A nanobody against ribosome-binding factor A

The target was ribosome-binding factor A from Actinomycetota, with this sequence: MMARHSQRHNKPARRFDRSDRLNELLTRILAEEIELIDDERLTLATITGVSTDRDLTKAKVYVTGMSDDDSLLEAFVGNRQRFQHAIGNQSRLRRVPQLNFIIDETGRSAERIEKILRDLEIPSNE

The binder was a nanobody, which began with this sequence: QVQLQESGGGLVQPGGSLRLSCAASGTDFRTARMGWYRQAPGKERELVASILGESRITYAESVEGRFTISRDNVKNTLYLQMNSLKPEDTAMYYCRDINWDSWGQGTQVTVSS

Modelled complex:
Amino acid sequence: MMARHSQRHNKPARRFDRSDRLNELLTRILAEEIELIDDERLTLATITGVSTDRDLTKAKVYVTGMSDDDSLLEAFVGNRQRFQHAIGNQSRLRRVPQLNFIIDETGRSAERIEKILRDLEIPSNE
Amino acid sequence: QVQLQESGGGLVQPGGSLRLSCAASGTDFRTARMGWYRQAPGKERELVASILGESRITYAESVEGRFTISRDNVKNTLYLQMNSLKPEDTAMYYCRDINWDSWGQGTQVTVSS
């Protein structure tokens, strides 16, 4: 007869760990859908991050690509329903979050990501 | 859900100036890429200028050097300063939240002697 199980730690799961798994799932679903879309504005487009809000009604989707900012955003926004449909088909979410596509500047400049973080965490005195 | 309301259009003589405003609500204004578009009669709607943050600005070639886009994140307001206006600038001008593909109702700019 096998002795039992290992000891159980009563350690709460960290909240960002659960969010990270959801955000990773959404990233994979969206990245796969990009490859199915025949739109040259999405050439080398990449989902660089997803941040879903607490109540799962909206998600920020950070994107990069070869196109200029306006063309890139137009392509993602024009395909929003298709992306949301892909999430609905491939996830167990009760509601598909509305996707907010945001140009990610990290692939072009680390200075810009520092600016964004500064604006969110430490308000400008001006 | 996003609501945009333009103002500041009007009739002006060639060489004159106007300042358009767009009040935004229901959007995360600080992170939105905002734009001004225009449509002249019989023409397709075209981008005039767009802005993200402080420095990611695009202008149509036809307005560069004459128009200035700006934003006030405290008032959630987008601006377009239009100088040295020409008759070919005559159009309905629209404010857009590009992230959500939301449009205002437009404000008419007419440049005529």

The site combined a helical surface of the target, bearing Asp69, Asp70, Leu73, Glu74, Val77 and Arg80, with strands bearing Lys58, Lys60 and Gln98 to Ile103, and a loop bearing Glu105. Residues are numbered sequentially along each chain, without an antibody numbering scheme. All structures and binding effects described here were predicted by computation, and none was measured. Each mutant was made from, and compared with, the best design up to that point, called the parent sequence.

The first mutant combined Leu52Ile in the binder's CDR2 with Arg96Gly in CDR3. Leu52 had rested against target Ile103, and Arg96 had formed a salt bridge with target Glu74. The pair was predicted to weaken binding greatly, and no reliable complex emerged. Loss of the charge pair or the altered branching at position 52 could have been responsible.

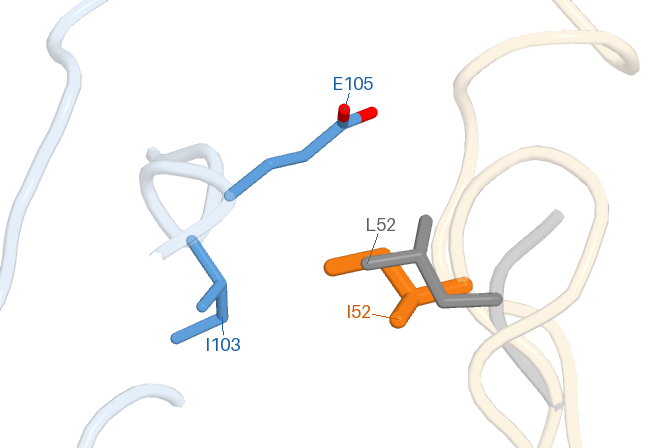
Leu52Ile beside target Ile103 and Glu105, with the old side chain in gray, the new one in orange and target residues in blue. Each close-up shows one of several predicted models, with close polar atoms joined by dashes; only those that persist from model to model count as bonds in the text.

Ser55Tyr was paired with Asn99Trp. Ser55 had only grazed target Arg112, whereas Asn99 had hydrogen bonded to the backbone of target Phe101 and, through its own backbone, to target Arg80. This mutant was a far poorer predicted binder and could not be placed with confidence. An indole may have been too large beside the target strand, although the tyrosine could also have contributed.

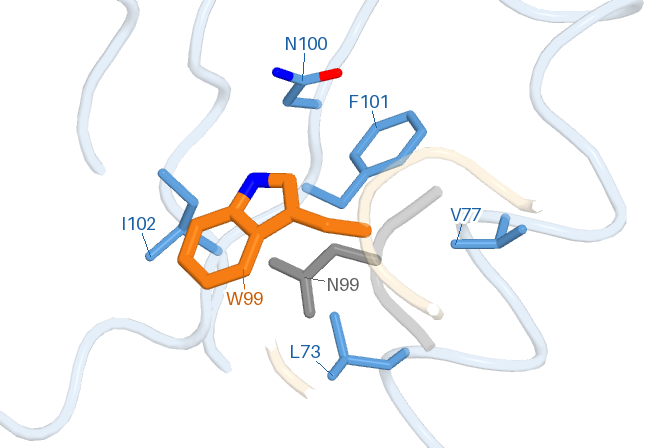
Asn99Trp with target Leu73, Val77 and Asn100 to Ile102.

Arg33Lys and Asn99Glu altered the same asparagine along with a CDR1 arginine, which had lain against target Leu73 and formed salt bridges with Asp69 and Asp70. The modelled interaction became much weaker, with no dependable binding geometry. Lysine may have failed to span both carboxylates as a guanidinium group can, or glutamate may have suited the strand poorly.

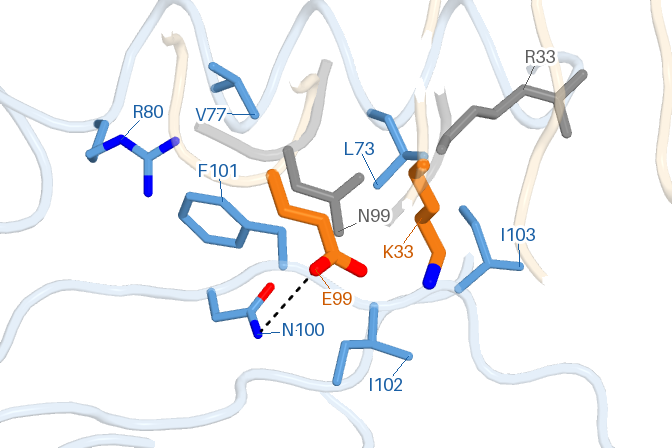
Arg33Lys and Asn99Glu with target Leu73, Val77, Arg80 and Asn100 to Ile103.

Arg56Leu replaced a CDR2 residue that had paired with target Asp69 and touched Glu105, while lying near the like charge of target Arg108. It was predicted to weaken binding sharply, leaving the complex uncertain. Attraction to the acidic residues apparently outweighed any repulsion from Arg108.

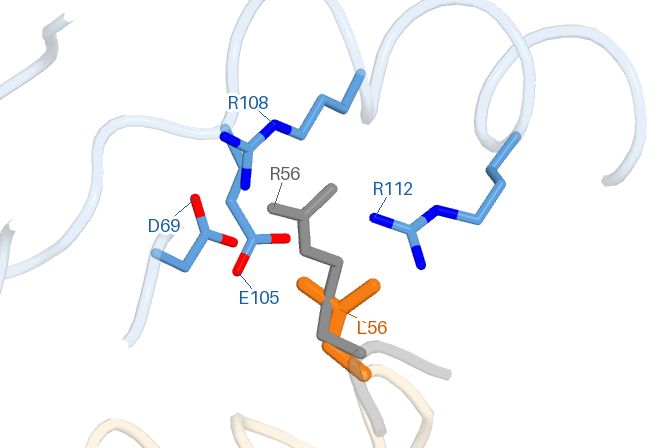
Arg56Leu with target Asp69, Glu105, Arg108 and Arg112.

Ile98Glu changed a CDR3 side chain that had packed against target Leu73. The result was a much poorer predicted binder with no trustworthy pose. The new carboxylate was probably unwelcome beside a leucine and near target Asp70 and Glu74.

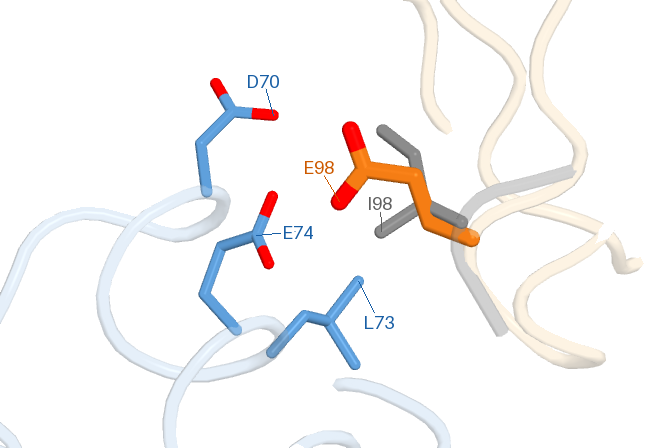
Ile98Glu, laid onto the parent's pose, with target Asp70, Leu73 and Glu74.

Arg56Ser came with Trp100Phe. Arg56 had bridged to target Asp69, and Trp100 had covered target Arg80, Gln98, Leu99 and Asn100. The modelled interaction grew far weaker, and no clear arrangement was found. Losing the arginine might have sufficed, as with Arg56Leu, so the cost of the smaller ring remained unknown. The starting design was still the parent sequence.

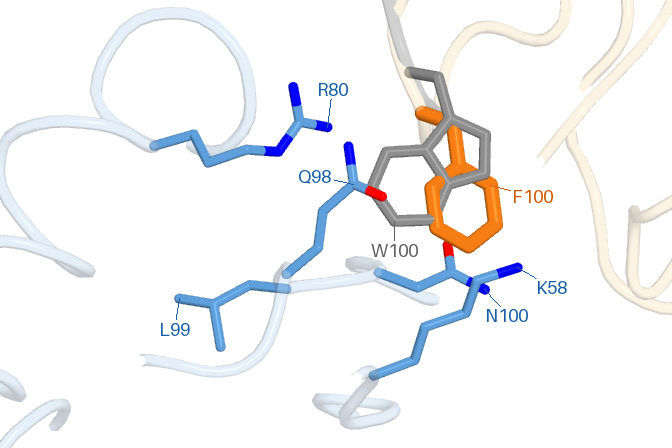
Trp100Phe with target Lys58, Arg80 and Gln98 to Asn100.

Asp101Gly removed a CDR3 side chain at a position in marginal contact with target Val77. It was predicted to strengthen binding and was carried forward. The glycine contact remained marginal, but binder Asn99 now packed against target Phe101, and the backbone of binder Trp100 hydrogen bonded to target Arg80. Added flexibility or the loss of a negative charge may have let the loop settle.

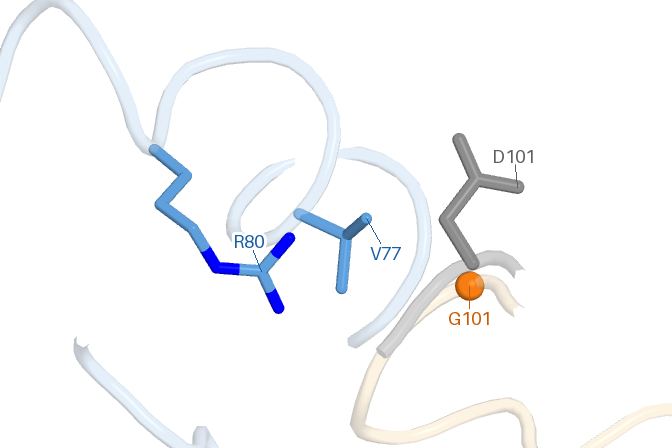
Asp101Gly with target Val77 and Arg80.

Glu54Asp was combined with Asn99Ser. Glu54 had made no lasting contact, while Asn99 had engaged target Arg80 and Phe101. The mutant was a far better predicted binder and became the parent sequence. Asp54 likewise found no steady partner, and Ser99 kept only the hydrogen bond to the Phe101 backbone. A shorter polar side chain may have fitted the strand more closely, but the contacts did not explain so large a gain, and neither mutation was tested alone.

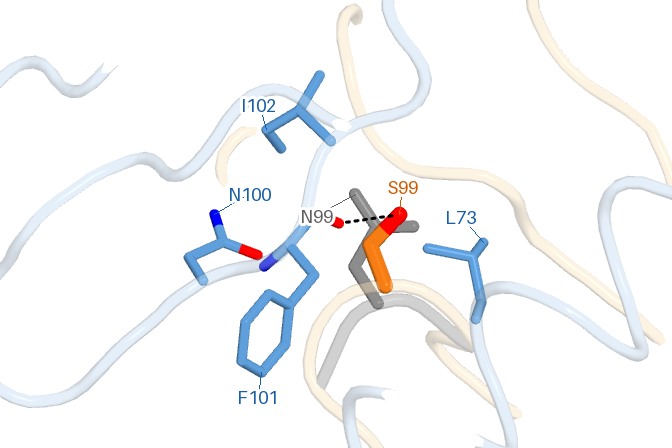
Asn99Ser with target Leu73 and Asn100 to Ile102.

Thr31Ser took a methyl group from a CDR1 residue lying against target Ile102. The modelled interaction became stronger, and the mutation was kept. Serine preserved that contact, while binder Asp28 added packing to its salt bridge with target Lys60, suggesting a small adjustment of the loop.

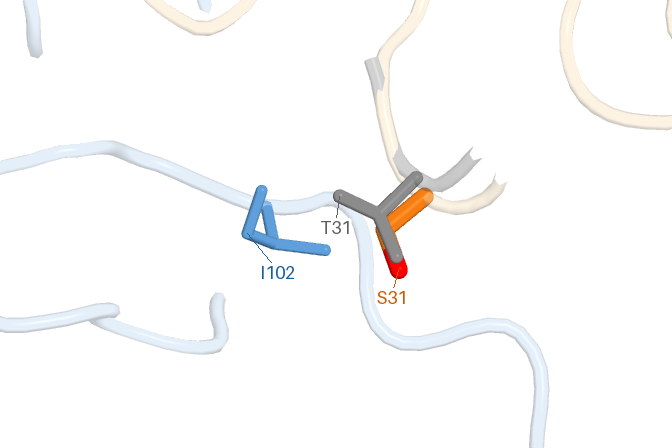
Thr31Ser with target Ile102.

Arg96Lys exchanged one cation for another where the arginine, by this stage, only brushed target Glu74. Predicted binding was essentially unchanged, and the parent sequence was retained. Lysine made the same faint contact, consistent with either charge serving equally in this setting.

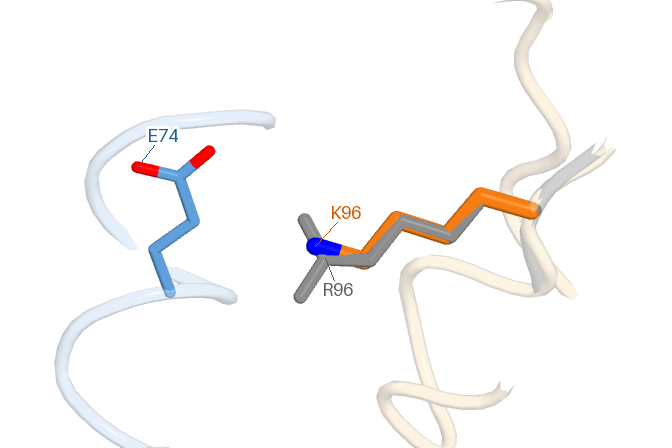
Arg96Lys beside target Glu74, with the parent laid onto the mutant's pose.

Arg96Lys was then combined with Ile98Gly, altering both the residue near target Glu74 and the one resting on Leu73. Together they were predicted to strengthen binding, and both entered the parent sequence. Lys96 now formed a salt bridge with Glu74, while Gly98 only skimmed target Leu73 and Val77. Since lysine alone had been neutral, removing the isoleucine may have let the charges approach, although glycine was never tested alone. The earlier Ile98Glu result therefore probably reflected the added carboxylate more than the lost packing.

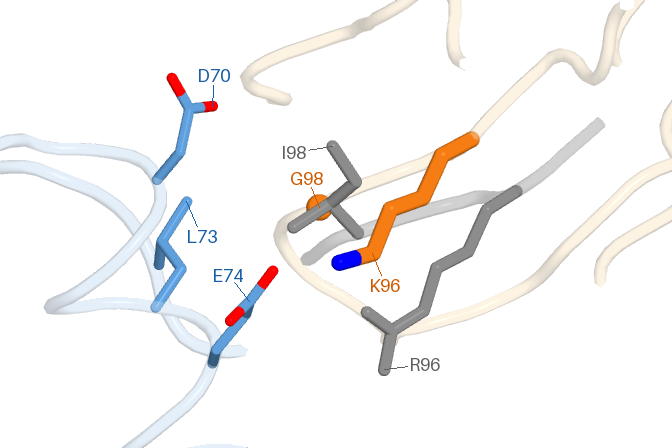
Arg96Lys and Ile98Gly with target Asp70, Leu73 and Glu74.

Ser31Ile enlarged the residue touching target Ile102. The modelled interaction stayed about as strong, and serine was retained. Isoleucine reached target Lys60 as well as Ile102, and binder Asp28 gained a hydrogen bond to target Asn100. These additional contacts brought no evident advantage.

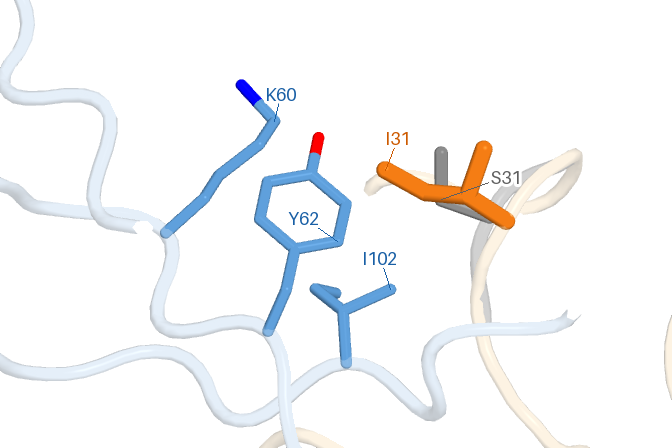
Ser31Ile beside target Lys60, Tyr62 and Ile102, with the parent laid onto the mutant's pose.

Gly53Tyr was paired with Ser99Pro. Gly53 in CDR2 had lacked a steady partner, whereas Ser99 by now used both its backbone and its side chain to hydrogen bond with the backbone of target Phe101. The mutant was a far poorer predicted binder, without a credible pose. Proline lacks both the amide hydrogen and the hydroxyl of serine, which could have broken this pairing, but tyrosine might also have disrupted CDR2.

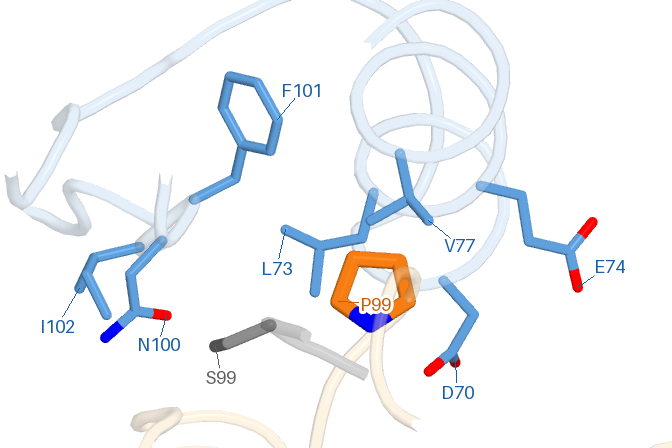
Ser99Pro, laid onto the parent's pose, with target Leu73, Val77 and Asn100 to Ile102.

Gly26Thr and Asp28Tyr both lay in CDR1, where Gly26 had grazed target Lys58 and Asp28 had paired with Lys60. They were predicted to weaken binding and were not kept. Thr26 made no stable contact, while Tyr28 hydrogen bonded to target Asp53 and lay against Lys60 and Asn100. Binder Thr27 picked up target Lys58, and the packing of binder Trp100 shifted from Lys58 to Arg80. The new contacts may not have repaid the lost salt bridge, though replacing the glycine could also have had a cost.

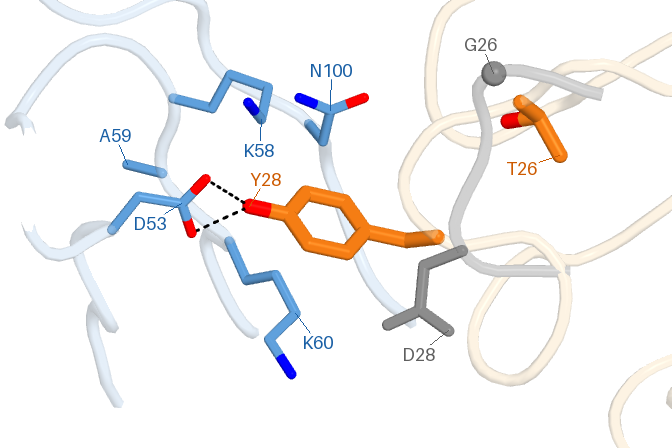
Gly26Thr and Asp28Tyr with target Asp53, Lys58, Lys60 and Asn100.

Ser50Thr added a methyl group to a CDR2 residue that had hydrogen bonded to target Asp70. The mutant was a comparable predicted binder, so the parent sequence stood. Threonine kept the bond, and both it and binder Leu47 packed against Asp70. The shared hydroxyl seemed to be the relevant feature.

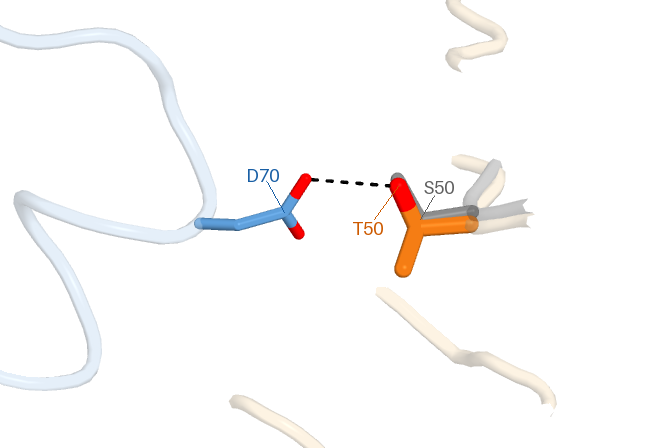
Ser50Thr with target Asp70.

Leu52Phe introduced a ring where leucine had contacted target Ile103 and Glu105. It made little difference to predicted binding and was not adopted. Phenylalanine touched the same residues, suggesting that this patch accepted a larger hydrophobic group without rewarding it.

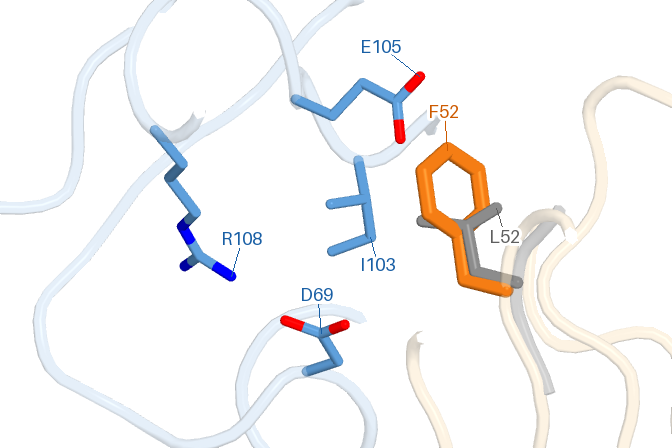
Leu52Phe with target Asp69, Ile103, Glu105 and Arg108.

Arg30Lys accompanied Ser99Thr. Arg30 had made no persistent contact, and Ser99 had bonded to the backbone of target Phe101. The modelled interaction became weaker. Lys30 also lacked a steady partner, while Thr99 packed against target Asn100 and Phe101 and kept the bond between backbones, but lost the side-chain hydrogen bond. Its methyl group may have turned the hydroxyl away, although an effect of Lys30 was not excluded.

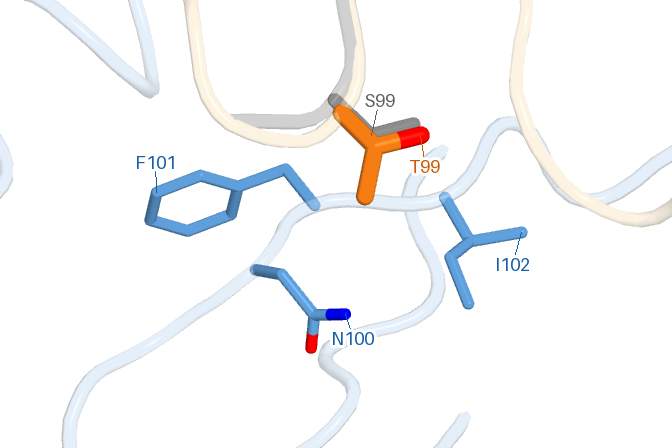
Ser99Thr with target Asn100, Phe101 and Ile102.

Gly53Ile placed a branched side chain at a position that had made no regular contact with the target. It was predicted to weaken binding severely, and no reliable complex was obtained. Lost contacts could not explain this. The loop may have needed a conformation favored by glycine, or lacked room for bulk, and either could also have affected the earlier Gly53Tyr mutant.

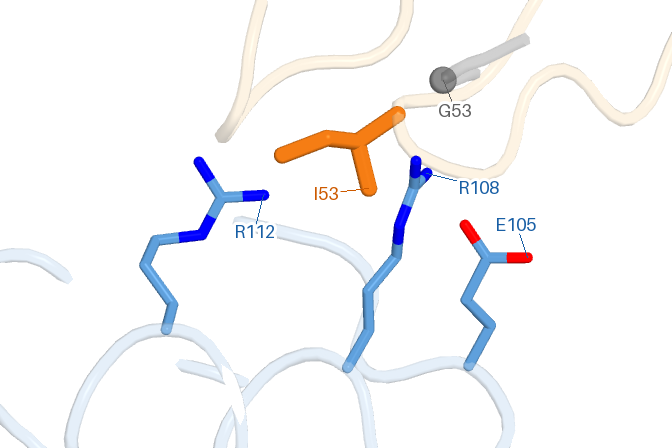
Gly53Ile, laid onto the parent's pose, with target Glu105, Arg108 and Arg112.

Arg33Gly was combined with Ser99Phe. Arg33 had engaged target Asp69, Asp70 and Leu73, and Ser99 had paired with target Phe101. The mutant was a much poorer predicted binder whose position remained unresolved. Glycine could not supply the salt bridges and phenylalanine probably crowded the strand, but their effects could not be separated.

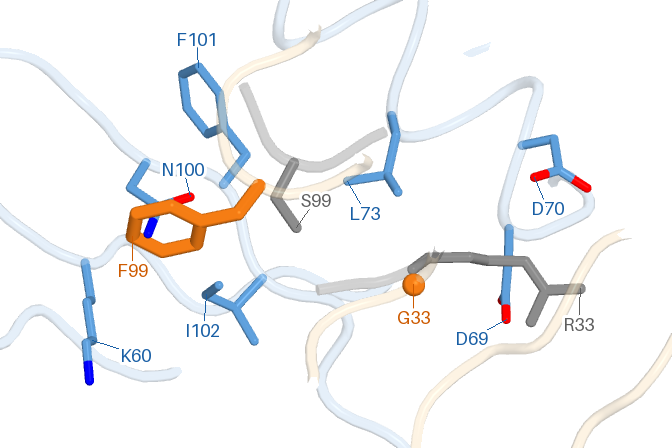
Arg33Gly and Ser99Phe, laid onto the parent's pose, with target Asp69, Asp70, Leu73 and Asn100 to Ile102.

The best design overall carried Thr31Ser, Glu54Asp, Arg96Lys, Ile98Gly, Asn99Ser and Asp101Gly. It was a far better predicted binder than the starting nanobody, and its interface was modelled with confidence.

Its sequence was: QVQLQESGGGLVQPGGSLRLSCAASGTDFRSARMGWYRQAPGKERELVASILGDSRITYAESVEGRFTISRDNVKNTLYLQMNSLKPEDTAMYYCKDGSWGSWGQGTQVTVSS

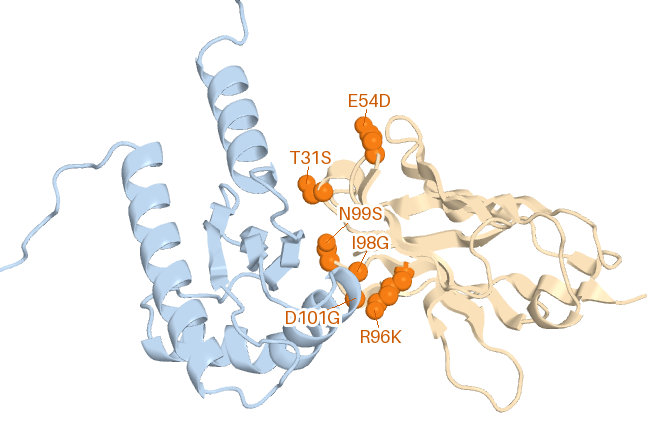
The whole final complex, with the target in pale blue, the binder in pale orange and the side chains that differ from the start as orange spheres.

Against this target, the predictions favored positive charge facing the acidic helix: binder Arg33 at target Asp69 and Asp70, Arg56 at Asp69, and Lys96 at Glu74. A hydroxyl at binder position 50, from serine or threonine, also met Asp70. Along the strands, the favored design used a small polar residue, Ser99, to bond with the backbone of target Phe101, and the broad ring of Trp100 to cover target Lys58 and Gln98 to Asn100. Binder Asp28 paired with target Lys60, serine or isoleucine at position 31 met Ile102, and leucine or phenylalanine at position 52 met Ile103 and Glu105.

The predictions also favored a compact CDR3, with glycine at binder position 101 and, alongside Lys96, at position 98. The clearest things to avoid were a carboxylate at position 98, bulk at position 53 and loss of the charge on Arg56. Paired mutations argued less directly against replacing Arg33 or Asp28, and against large, branched or proline residues at position 99. Overall, matched charges and small residues that seemed to let the loops settle did more for predicted binding than added side-chain contact.